The target is a DUF4440 domain-containing protein from Bacteroidota.

Target sequence: MKKTIYLYAFLGLFTACVQAQSNTDKKNIETGVGALYAAMVARDGAALQKLTDDKLTYGHSSGTLENKEEYIEAVLKGPFDFFSILPEDQTIAISGDVGIVRHIFVAKGTNDGKDADVRIGVMMTWQKKNNEWRLLARQAYKLM

Starting nanobody, numbered sequentially along the chain: EVQLVESGGGLVQAGGSLRLSCVASGIDLSLYQNAWYRQPPGNERDWVATIVGTTTMYADSVKGRFTVSRDNAKNTLYLQMNSLEPEDTATYYCWDSRSKIWGQGTLVTVSS

Co-folded model of the target and the binder:
Amino acid sequence: MKKTIYLYAFLGLFTACVQAQSNTDKKNIETGVGALYAAMVARDGAALQKLTDDKLTYGHSSGTLENKEEYIEAVLKGPFDFFSILPEDQTIAISGDVGIVRHIFVAKGTNDGKDADVRIGVMMTWQKKNNEWRLLARQAYKLM
Amino acid sequence: EVQLVESGGGLVQAGGSLRLSCVASGIDLSLYQNAWYRQPPGNERDWVATIVGTTTMYADSVKGRFTVSRDNAKNTLYLQMNSLEPEDTATYYCWDSRSKIWGQGTLVTVSS
Repeated sequence: MKKTIYLYAFLGLFTACVQAQSNTDKKNIETGVGALYAAMVARDGAALQKLTDDKLTYGHSSGTLENKEEYIEAVLKGPFDFFSILPEDQTIAISGDVGIVRHIFVAKGTNDGKDADVRIGVMMTWQKKNNEWRLLARQAYKLM
Repeated sequence: EVQLVESGGGLVQAGGSLRLSCVASGIDLSLYQNAWYRQPPGNERDWVATIVGTTTMYADSVKGRFTVSRDNAKNTLYLQMNSLEPEDTATYYCWDSRSKIWGQGTLVTVSS
């Protein structure tokens, strides 16, 4: 009877610790997504370097795929100049040191100097290394 | 002409609070992304906080202590800084995504 009670109490404590870490990881990824979009709007190359893994793959809804260097170059020098980027309807699922983010990418800006609005779906993979979350993969897709 | 004017900096003891203001003219801040950055002495400018629409975002080093807000009627961006630490010592700048300009900055010094 006592051993059974200790087992249930021990399992309850373990489950609570796992949930607390998962909530912390979700908040850190939320901060990372916000920082990434703020850096894209500001064309802040140093911030983009810190927030992305060296093995990044960045997929556009067009089917174009960029590595880290190509993605950062496109943000800094590409024809789209963002005024705002907001993640709408965001969900985050944690699996160990991996976080899967889904949201609607809602942006305003100009494309070659002409006003443009963007509304596309996004999936991201974030990875924790050395207690830091970095973007490992991003894929955009068209919405119907 | 677009202008951004920061104010509210000064000397404060560790654990204290300050509120920074950035008054804009020539642009409607409410339509765009606005941000606070800071430049510690001898260091690069670091992102602090962003507001766009009703969404706010913070650097990990200030999360839970700093609050960015905007008063659209006054066309003014605010940064409420609580529980200040010596590492928060910097010149603080506001920034706007439409104009891409910086204000002149306001110095915050946190003494131990």

All structures and binding outcomes here are computed predictions, with no measured affinities behind them.

## Step 1: Q33L and W95F

In the starting design, the first template, CDR1 Gln33 touches target Ala38 and Val41 and shares a backbone hydrogen bond with Phe83. CDR3 Trp95 covers target Val41 and Ala42. Predicted binding by the Q33L/W95F variant trails that of the template.

Leu33 touches only target Ser84, without the backbone bond, and Phe95 keeps only Ala42. Binder Trp47 and Tyr58 gain contacts with target Gly34 and Thr31, but these probably cannot offset uncovering the hydrophobic Val41. Neither mutation is kept.

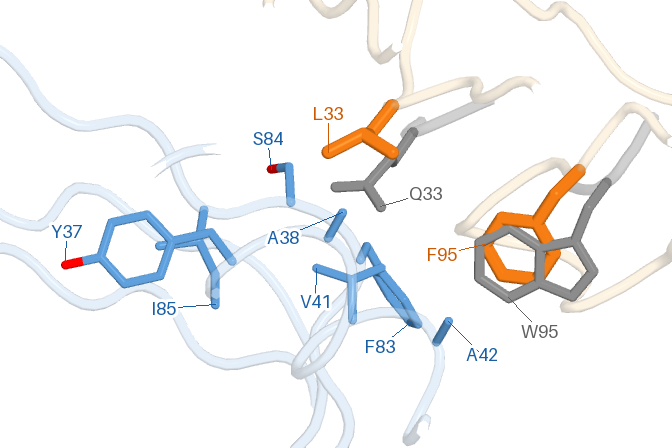
Q33L and W95F beside target Ala38, Val41, Ala42 and Phe83, with old side chains gray, new ones orange and target residues blue. Only one of the repeated predictions is pictured each time, with dashes for its possible hydrogen bonds; some don't hold up in repeat predictions, and the text doesn't count them.

## Step 2: Q33Y and R98F

Binder Gln33 lies between the target's helix and strand, and CDR3 Arg98 rests against target Phe83. Following Q33Y and R98F, predicted affinity decreases sharply relative to the template.

The variant cannot be placed reliably on the target, so its contacts are unknown. A rigid ring may be too bulky at 33, though either mutation could be responsible. The template stands.

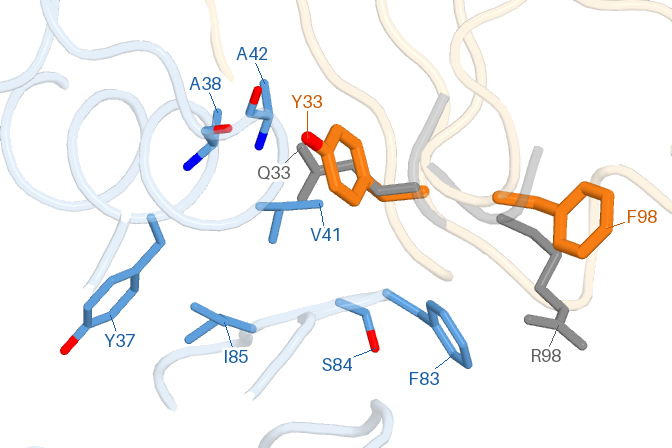
Q33Y and R98F laid onto the template's pose, near target Ala38, Val41 and Phe83.

## Step 3: Q33S and S97G

Both binder residues meet target Phe83: Gln33 through its backbone, and CDR3 Ser97 by touching it and hydrogen bonding to its backbone. Following Q33S and S97G, the modelled complex shows improved binding.

Ser33 keeps the backbone bond and touches target Ser84 in place of Ala38 and Val41. Gly97 only grazes target Val41, Phe82 and Phe83. The contacts do not explain the gain, although smaller residues might let the loops settle more easily. This variant becomes the template.

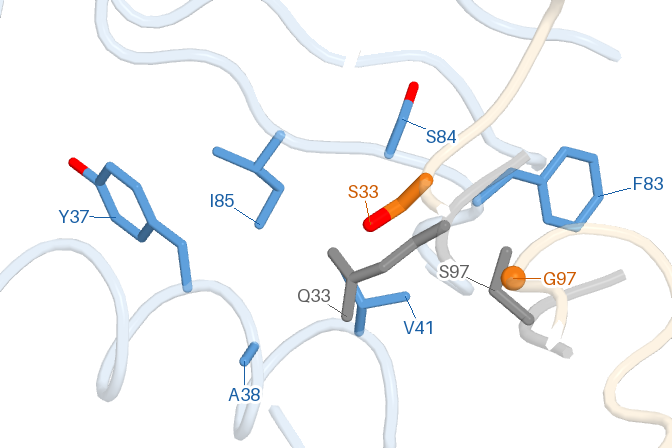
Q33S and S97G near target Val41, Phe83 and Ser84.

## Step 4: S33R and R98Y

Binder Ser33 touches target Ser84 and bonds to the Phe83 backbone, while binder Arg98 leans on Phe83. In the S33R/R98Y variant, the predicted bond with the target is far weaker than in the template.

No dependable arrangement emerges. Arg33 would bring a charge toward nonpolar target Ala38 and Val41, but a ring at 98 is also common to this step and step 2. Both mutations are dropped.

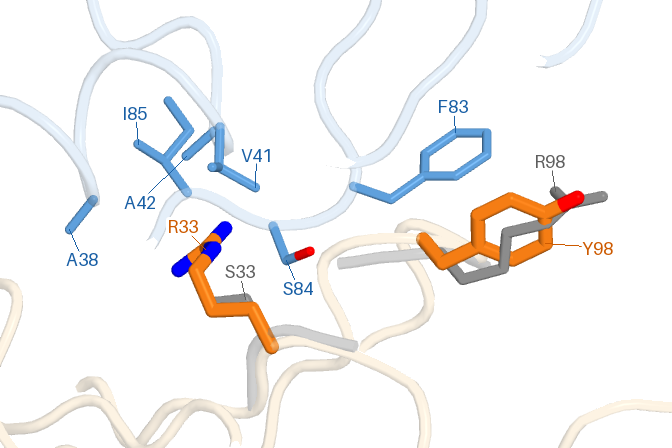
S33R and R98Y laid onto the template's pose, near target Val41, Phe83 and Ser84.

## Step 5: A59H and G97I

CDR2 Ala59 brushes target Thr31, and binder Gly97 lies close to target Val41, Phe82 and Phe83. Introduced into the template, A59H and G97I produce a large predicted loss in binding.

The binder's position becomes uncertain. Branched isoleucine may not fit where glycine sat, and the part played by His59 is unresolved. The template is unchanged.

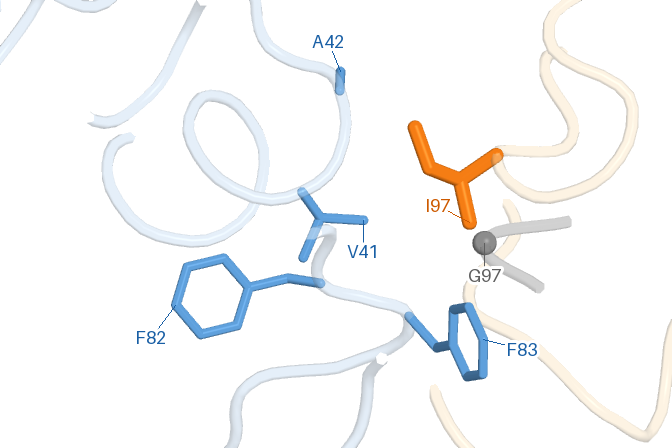
G97I near target Val41, Phe82 and Phe83.

## Step 6: W95Y and G97M

Binder Trp95 covers target Val41 and Ala42, with Gly97 skimming the same patch. Predicted binding by the W95Y/G97M variant falls far behind that of the template.

Again the complex has no trustworthy geometry. Tyrosine offers less nonpolar surface than tryptophan, and methionine could crowd position 97 despite its flexibility. Neither is retained.

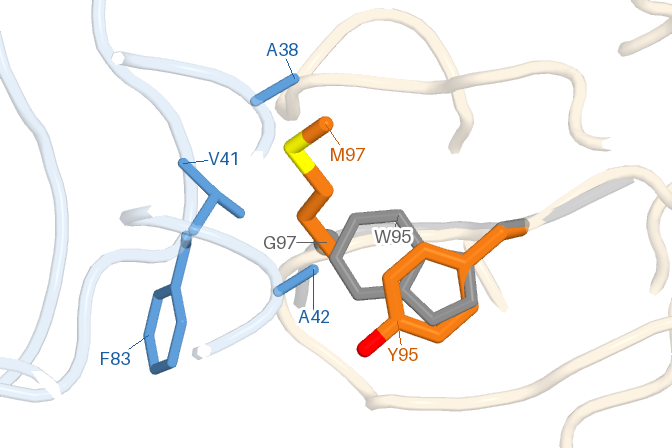
W95Y and G97M laid onto the template's pose, near target Val41, Ala42 and Phe83.

## Step 7: S33M and G53R

Binder Ser33 meets target Phe83 and Ser84, whereas CDR2 Gly53 has no lasting contact. Following S33M and G53R, predicted affinity increases greatly over the template.

Met33 keeps both interactions and reaches target Ala38 and Val41, plausibly because a slim, flexible, nonpolar chain suits the gap between helix and strand. Arg53 lies along target Leu86 and forms a salt bridge with Glu88. Binder Asp60 also gains contact with target Asn28, and binder Lys63 bonds to the target's Lys27 backbone. The mutations' separate shares are unknown, and both enter the template.

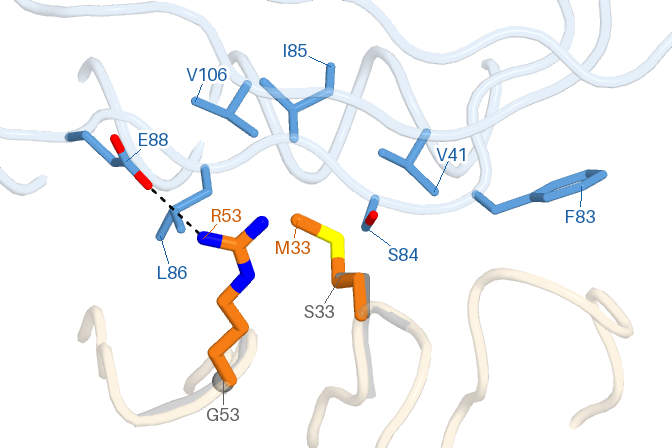
S33M and G53R near target Val41, Phe83, Leu86 and Glu88.

## Step 8: M33V and T55M

Binder Met33 spans target Ala38, Val41 and Ser84, and CDR2 Thr55 touches target Leu86. Following M33V and T55M, the modelled complex shows severely impaired binding.

The variant finds no convincing placement. Short, branched valine may be unable to follow methionine's path, or Met55 may crowd the strand. The template stays.

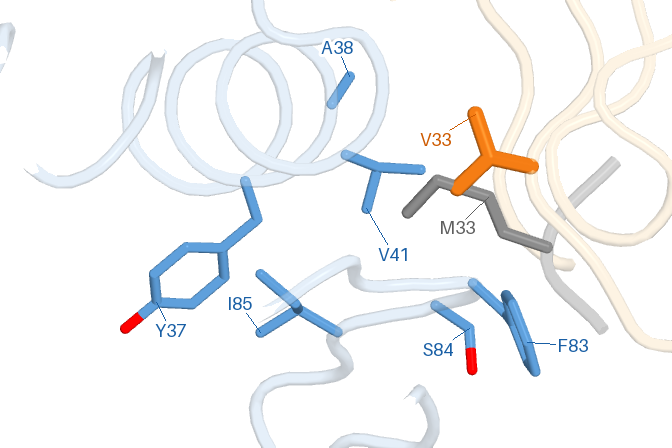
M33V near target Ala38, Val41, Phe83 and Ser84.

## Step 9: Y58D and G97A

CDR2 Tyr58 hydrogen bonds through its backbone to target Thr31, and binder Gly97 sits lightly against target Val41, Phe82 and Phe83. In the Y58D/G97A variant, the computed bond with the target is much weaker than in the template.

Asp58 retains its backbone bond and Ala97 presses on Phe83, while binder Lys63 loses its bond to target Lys27. These small shifts hardly explain so large a drop. Tight space at 97 would fit steps 5 and 6, though the starting design does accommodate serine there. Both mutations are discarded.

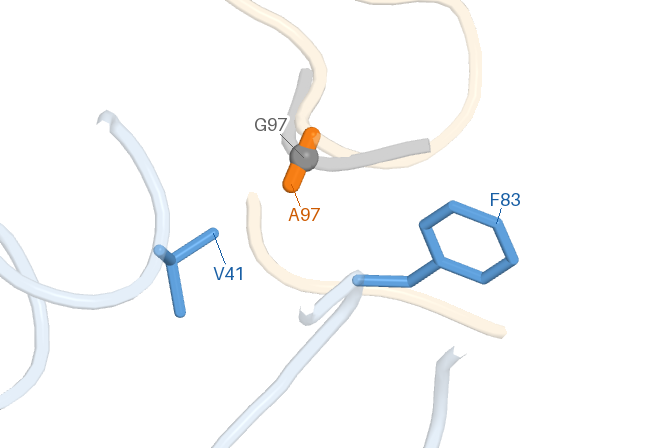
G97A beside target Val41 and Phe83.

## Step 10: Y32V and R53I

CDR1 Tyr32 lies against target Phe83, and binder Arg53 engages target Leu86 and Glu88. Introduced into the template, Y32V and R53I produce a steep loss in predicted binding.

Val32 still touches Phe83, but Ile53 holds no stable contact. Binder Met57, Tyr58 and Asp60 also lose their links to target Pro87, Thr31 and Asn28, respectively. Losing arginine's reach and charge is a likely cause, and the missing ring at 32 may add to it. Neither is carried forward.

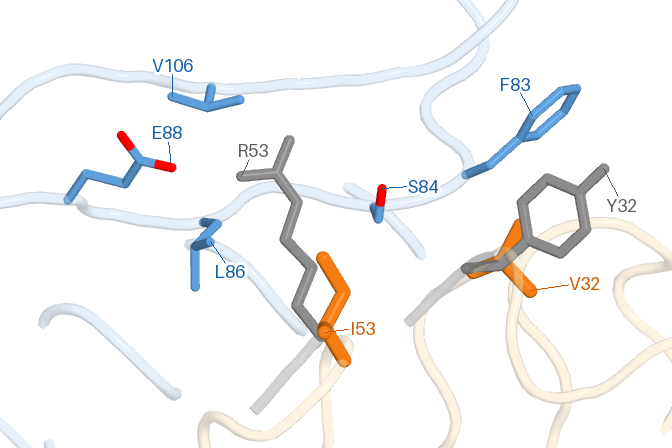
Y32V and R53I near target Phe83, Leu86 and Glu88.

## Step 11: L31K and K100R

CDR1 Leu31 grazes target Lys108. CDR3 Lys100 forms a salt bridge with target Asp81 and hydrogen bonds to the backbones of Val41 and Phe82. Predicted binding by the L31K/K100R variant lags far behind that of the template.

Arg100 preserves these interactions, Lys31 has no consistent partner, and binder Asp60 leaves target Asn28. The contacts leave the size of the loss unexplained, but repulsion between Lys31 and target Lys108 is possible. The template is retained.

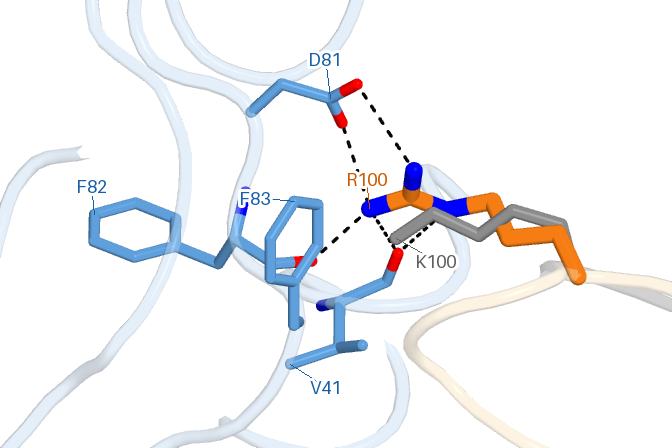
K100R near target Val41, Asp81 and Phe82.

## Step 12: Y32A and V52M

Binder Tyr32 rests on target Phe83, and CDR2 Val52 on target Leu86. Following Y32A and V52M, modelled affinity decreases greatly against the template.

Ala32 only skims Phe83 and Ser84, Met52 shifts from Leu86 to Ser84, and binder Met57 loses target Pro87. Poorer coverage of the strand's hydrophobic side chains probably accounts for the result. Both are set aside.

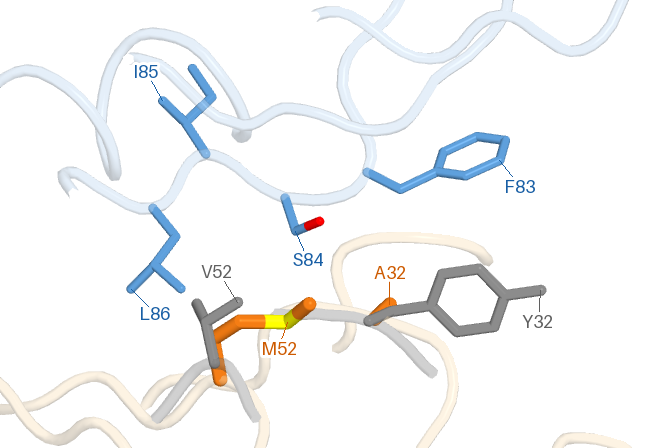
Y32A and V52M near target Phe83, Ser84 and Leu86.

## Step 13: A59L and R98I

Binder Ala59 is in faint contact with target Thr31, and binder Arg98 lies on target Phe83. Following A59L and R98I, the complex shows heavily impaired binding in the prediction.

Leu59 gets no better hold on Thr31, and Ile98 still touches Phe83. Binder Arg53 loses target Leu86, while binder Asp60 loses target Asn28 and a hydrogen bond to Thr31. These distant losses suggest a shift in how the binder sits. The template stands.

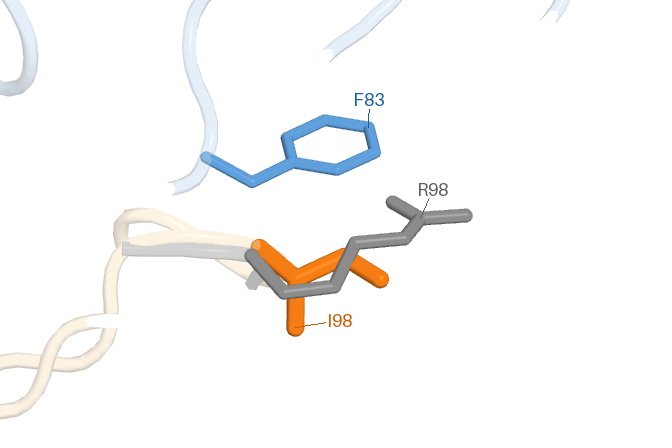
R98I beside target Phe83.

## Step 14: A59T and K100Y

Binder Ala59 brushes target Thr31, while binder Lys100 ties together target Val41, Asp81 and Phe82. In the A59T/K100Y variant, the expected bond with the target is far weaker than in the template.

No reliable complex is obtained. Tyrosine cannot form the salt bridge to Asp81, making it the likelier cause, though Thr59 is untested alone. Neither is kept.

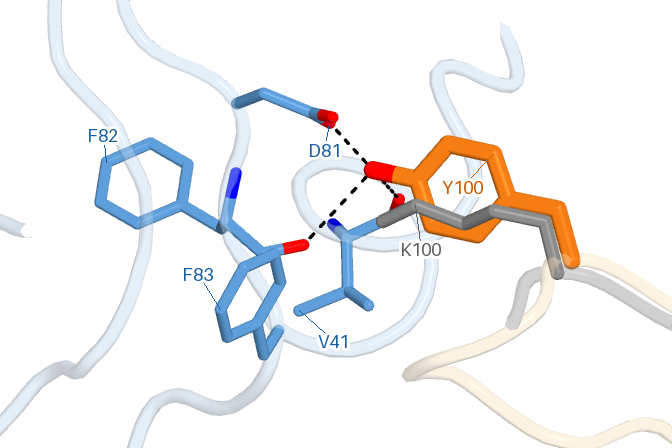
K100Y near target Val41, Asp81 and Phe82.

## Step 15: M57F and A59W

CDR2 Met57 touches target Gly34 and Pro87, and binder Ala59 just reaches target Thr31. Introduced into the template, M57F and A59W produce a predicted gain in binding.

Phe57 keeps both partners and Trp59 lies firmly against Thr31, although binder Asp60 loses target Asn28. A flat ring may suit the helix surface exposed at Gly34, and tryptophan's broad face may cover Thr31 in a way the smaller residues do not. The pair joins the template.

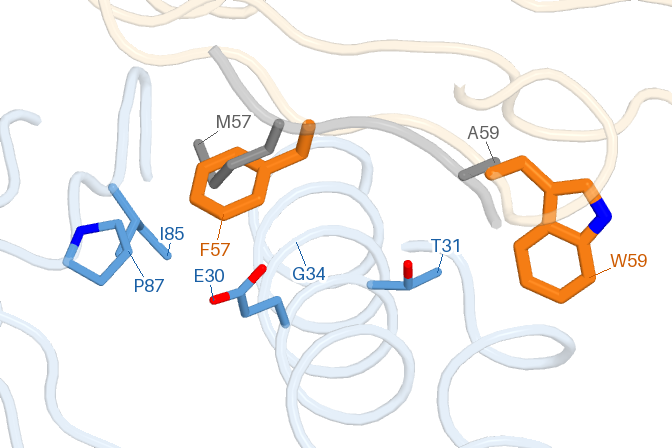
M57F and A59W near target Thr31, Gly34 and Pro87.

## Step 16: Y32R and F57W

Binder Tyr32 contacts target Phe83, and binder Phe57 bridges target Gly34 and Pro87. Predicted binding by the Y32R/F57W variant falls well short of the template's, a large loss.

Trp57 retains both contacts, but Arg32 leaves Phe83, and neighbouring binder Met33 loses its backbone bond to that residue. This points toward position 32 without clearing the larger ring at 57. Both are dropped.

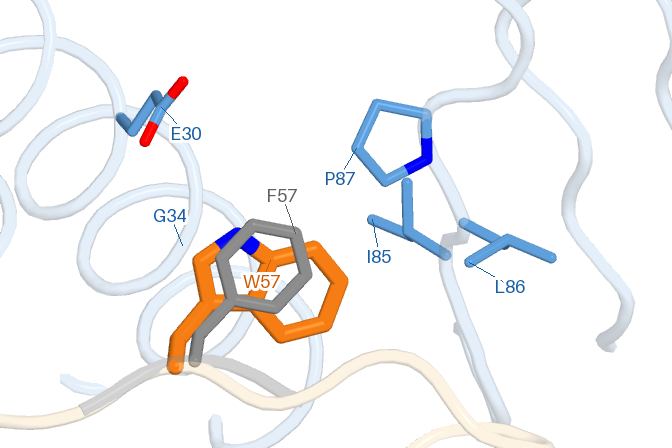
F57W near target Gly34 and Pro87.

## Step 17: F57V and Y58F

Binder Phe57 touches target Gly34 and Pro87, and the binder's Tyr58 backbone bonds to target Thr31. Following F57V and Y58F, predicted affinity decreases relative to the template.

Val57 keeps only Gly34, presumably being too short to reach Pro87. Phe58 loses the hydrogen bond and only grazes Thr31, which suggests the backbone has moved. Neither is adopted.

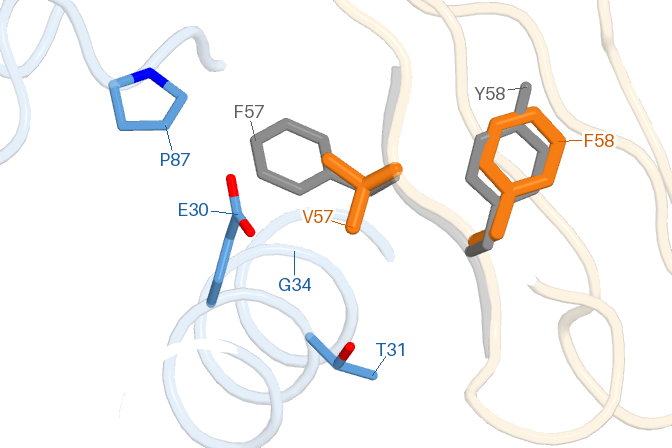
F57V and Y58F near target Thr31, Gly34 and Pro87.

## What the predictions favor

The best design is the step 15 template, carrying Q33M, G53R, M57F, A59W and S97G. It has a confidently modelled interface and is predicted to bind far better than the start.

Final sequence: EVQLVESGGGLVQAGGSLRLSCVASGIDLSLYMNAWYRQPPGNERDWVATIVRTTTFYWDSVKGRFTVSRDNAKNTLYLQMNSLEPEDTATYYCWDGRSKIWGQGTLVTVSS

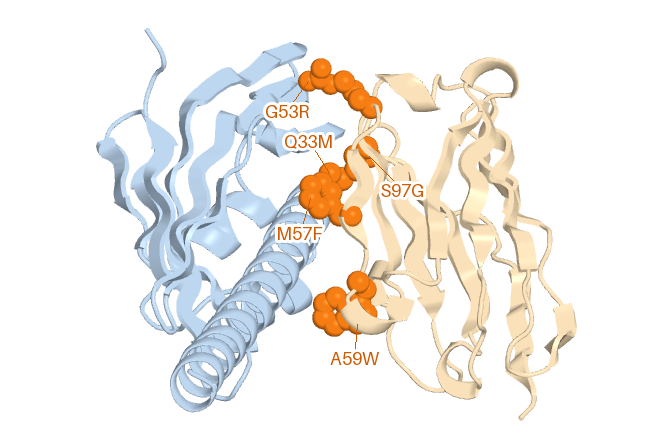
The final complex, with the target pale blue, the binder pale orange and side chains that differ from the start as orange spheres.

Because every step pairs mutations, preferences at single positions are inferences. The predictions favor nonpolar coverage of the target's helix and adjacent strand. Flexible methionine at binder position 33 reaches target Ala38, Val41 and Ser84 while keeping the backbone bond to Phe83. Binder Trp95 covers Val41 and Ala42, and Tyr32 and Arg98 rest on Phe83, with glycine at 97 leaving room. Further along, binder Val52 and Thr55 meet target Leu86, Phe57 spans Gly34 and Pro87, and Trp59 covers Thr31. Framework Trp47 lies over target Gly34, Ala35 and Ala38.

Polar anchors complete the interface: binder Arg53 with target Glu88, Lys100 with Asp81 and nearby backbone, the Tyr58 backbone with Thr31, and Lys63 with Lys27 and Thr31.

The predictions argue against rings, branching or charge at binder position 33, bulk at 97, smaller residues at 57 or 95, and loss of positive charge at 53 or 100. Every variant replacing Tyr32, Tyr58 or Arg98 also fares worse, so these are best left in place.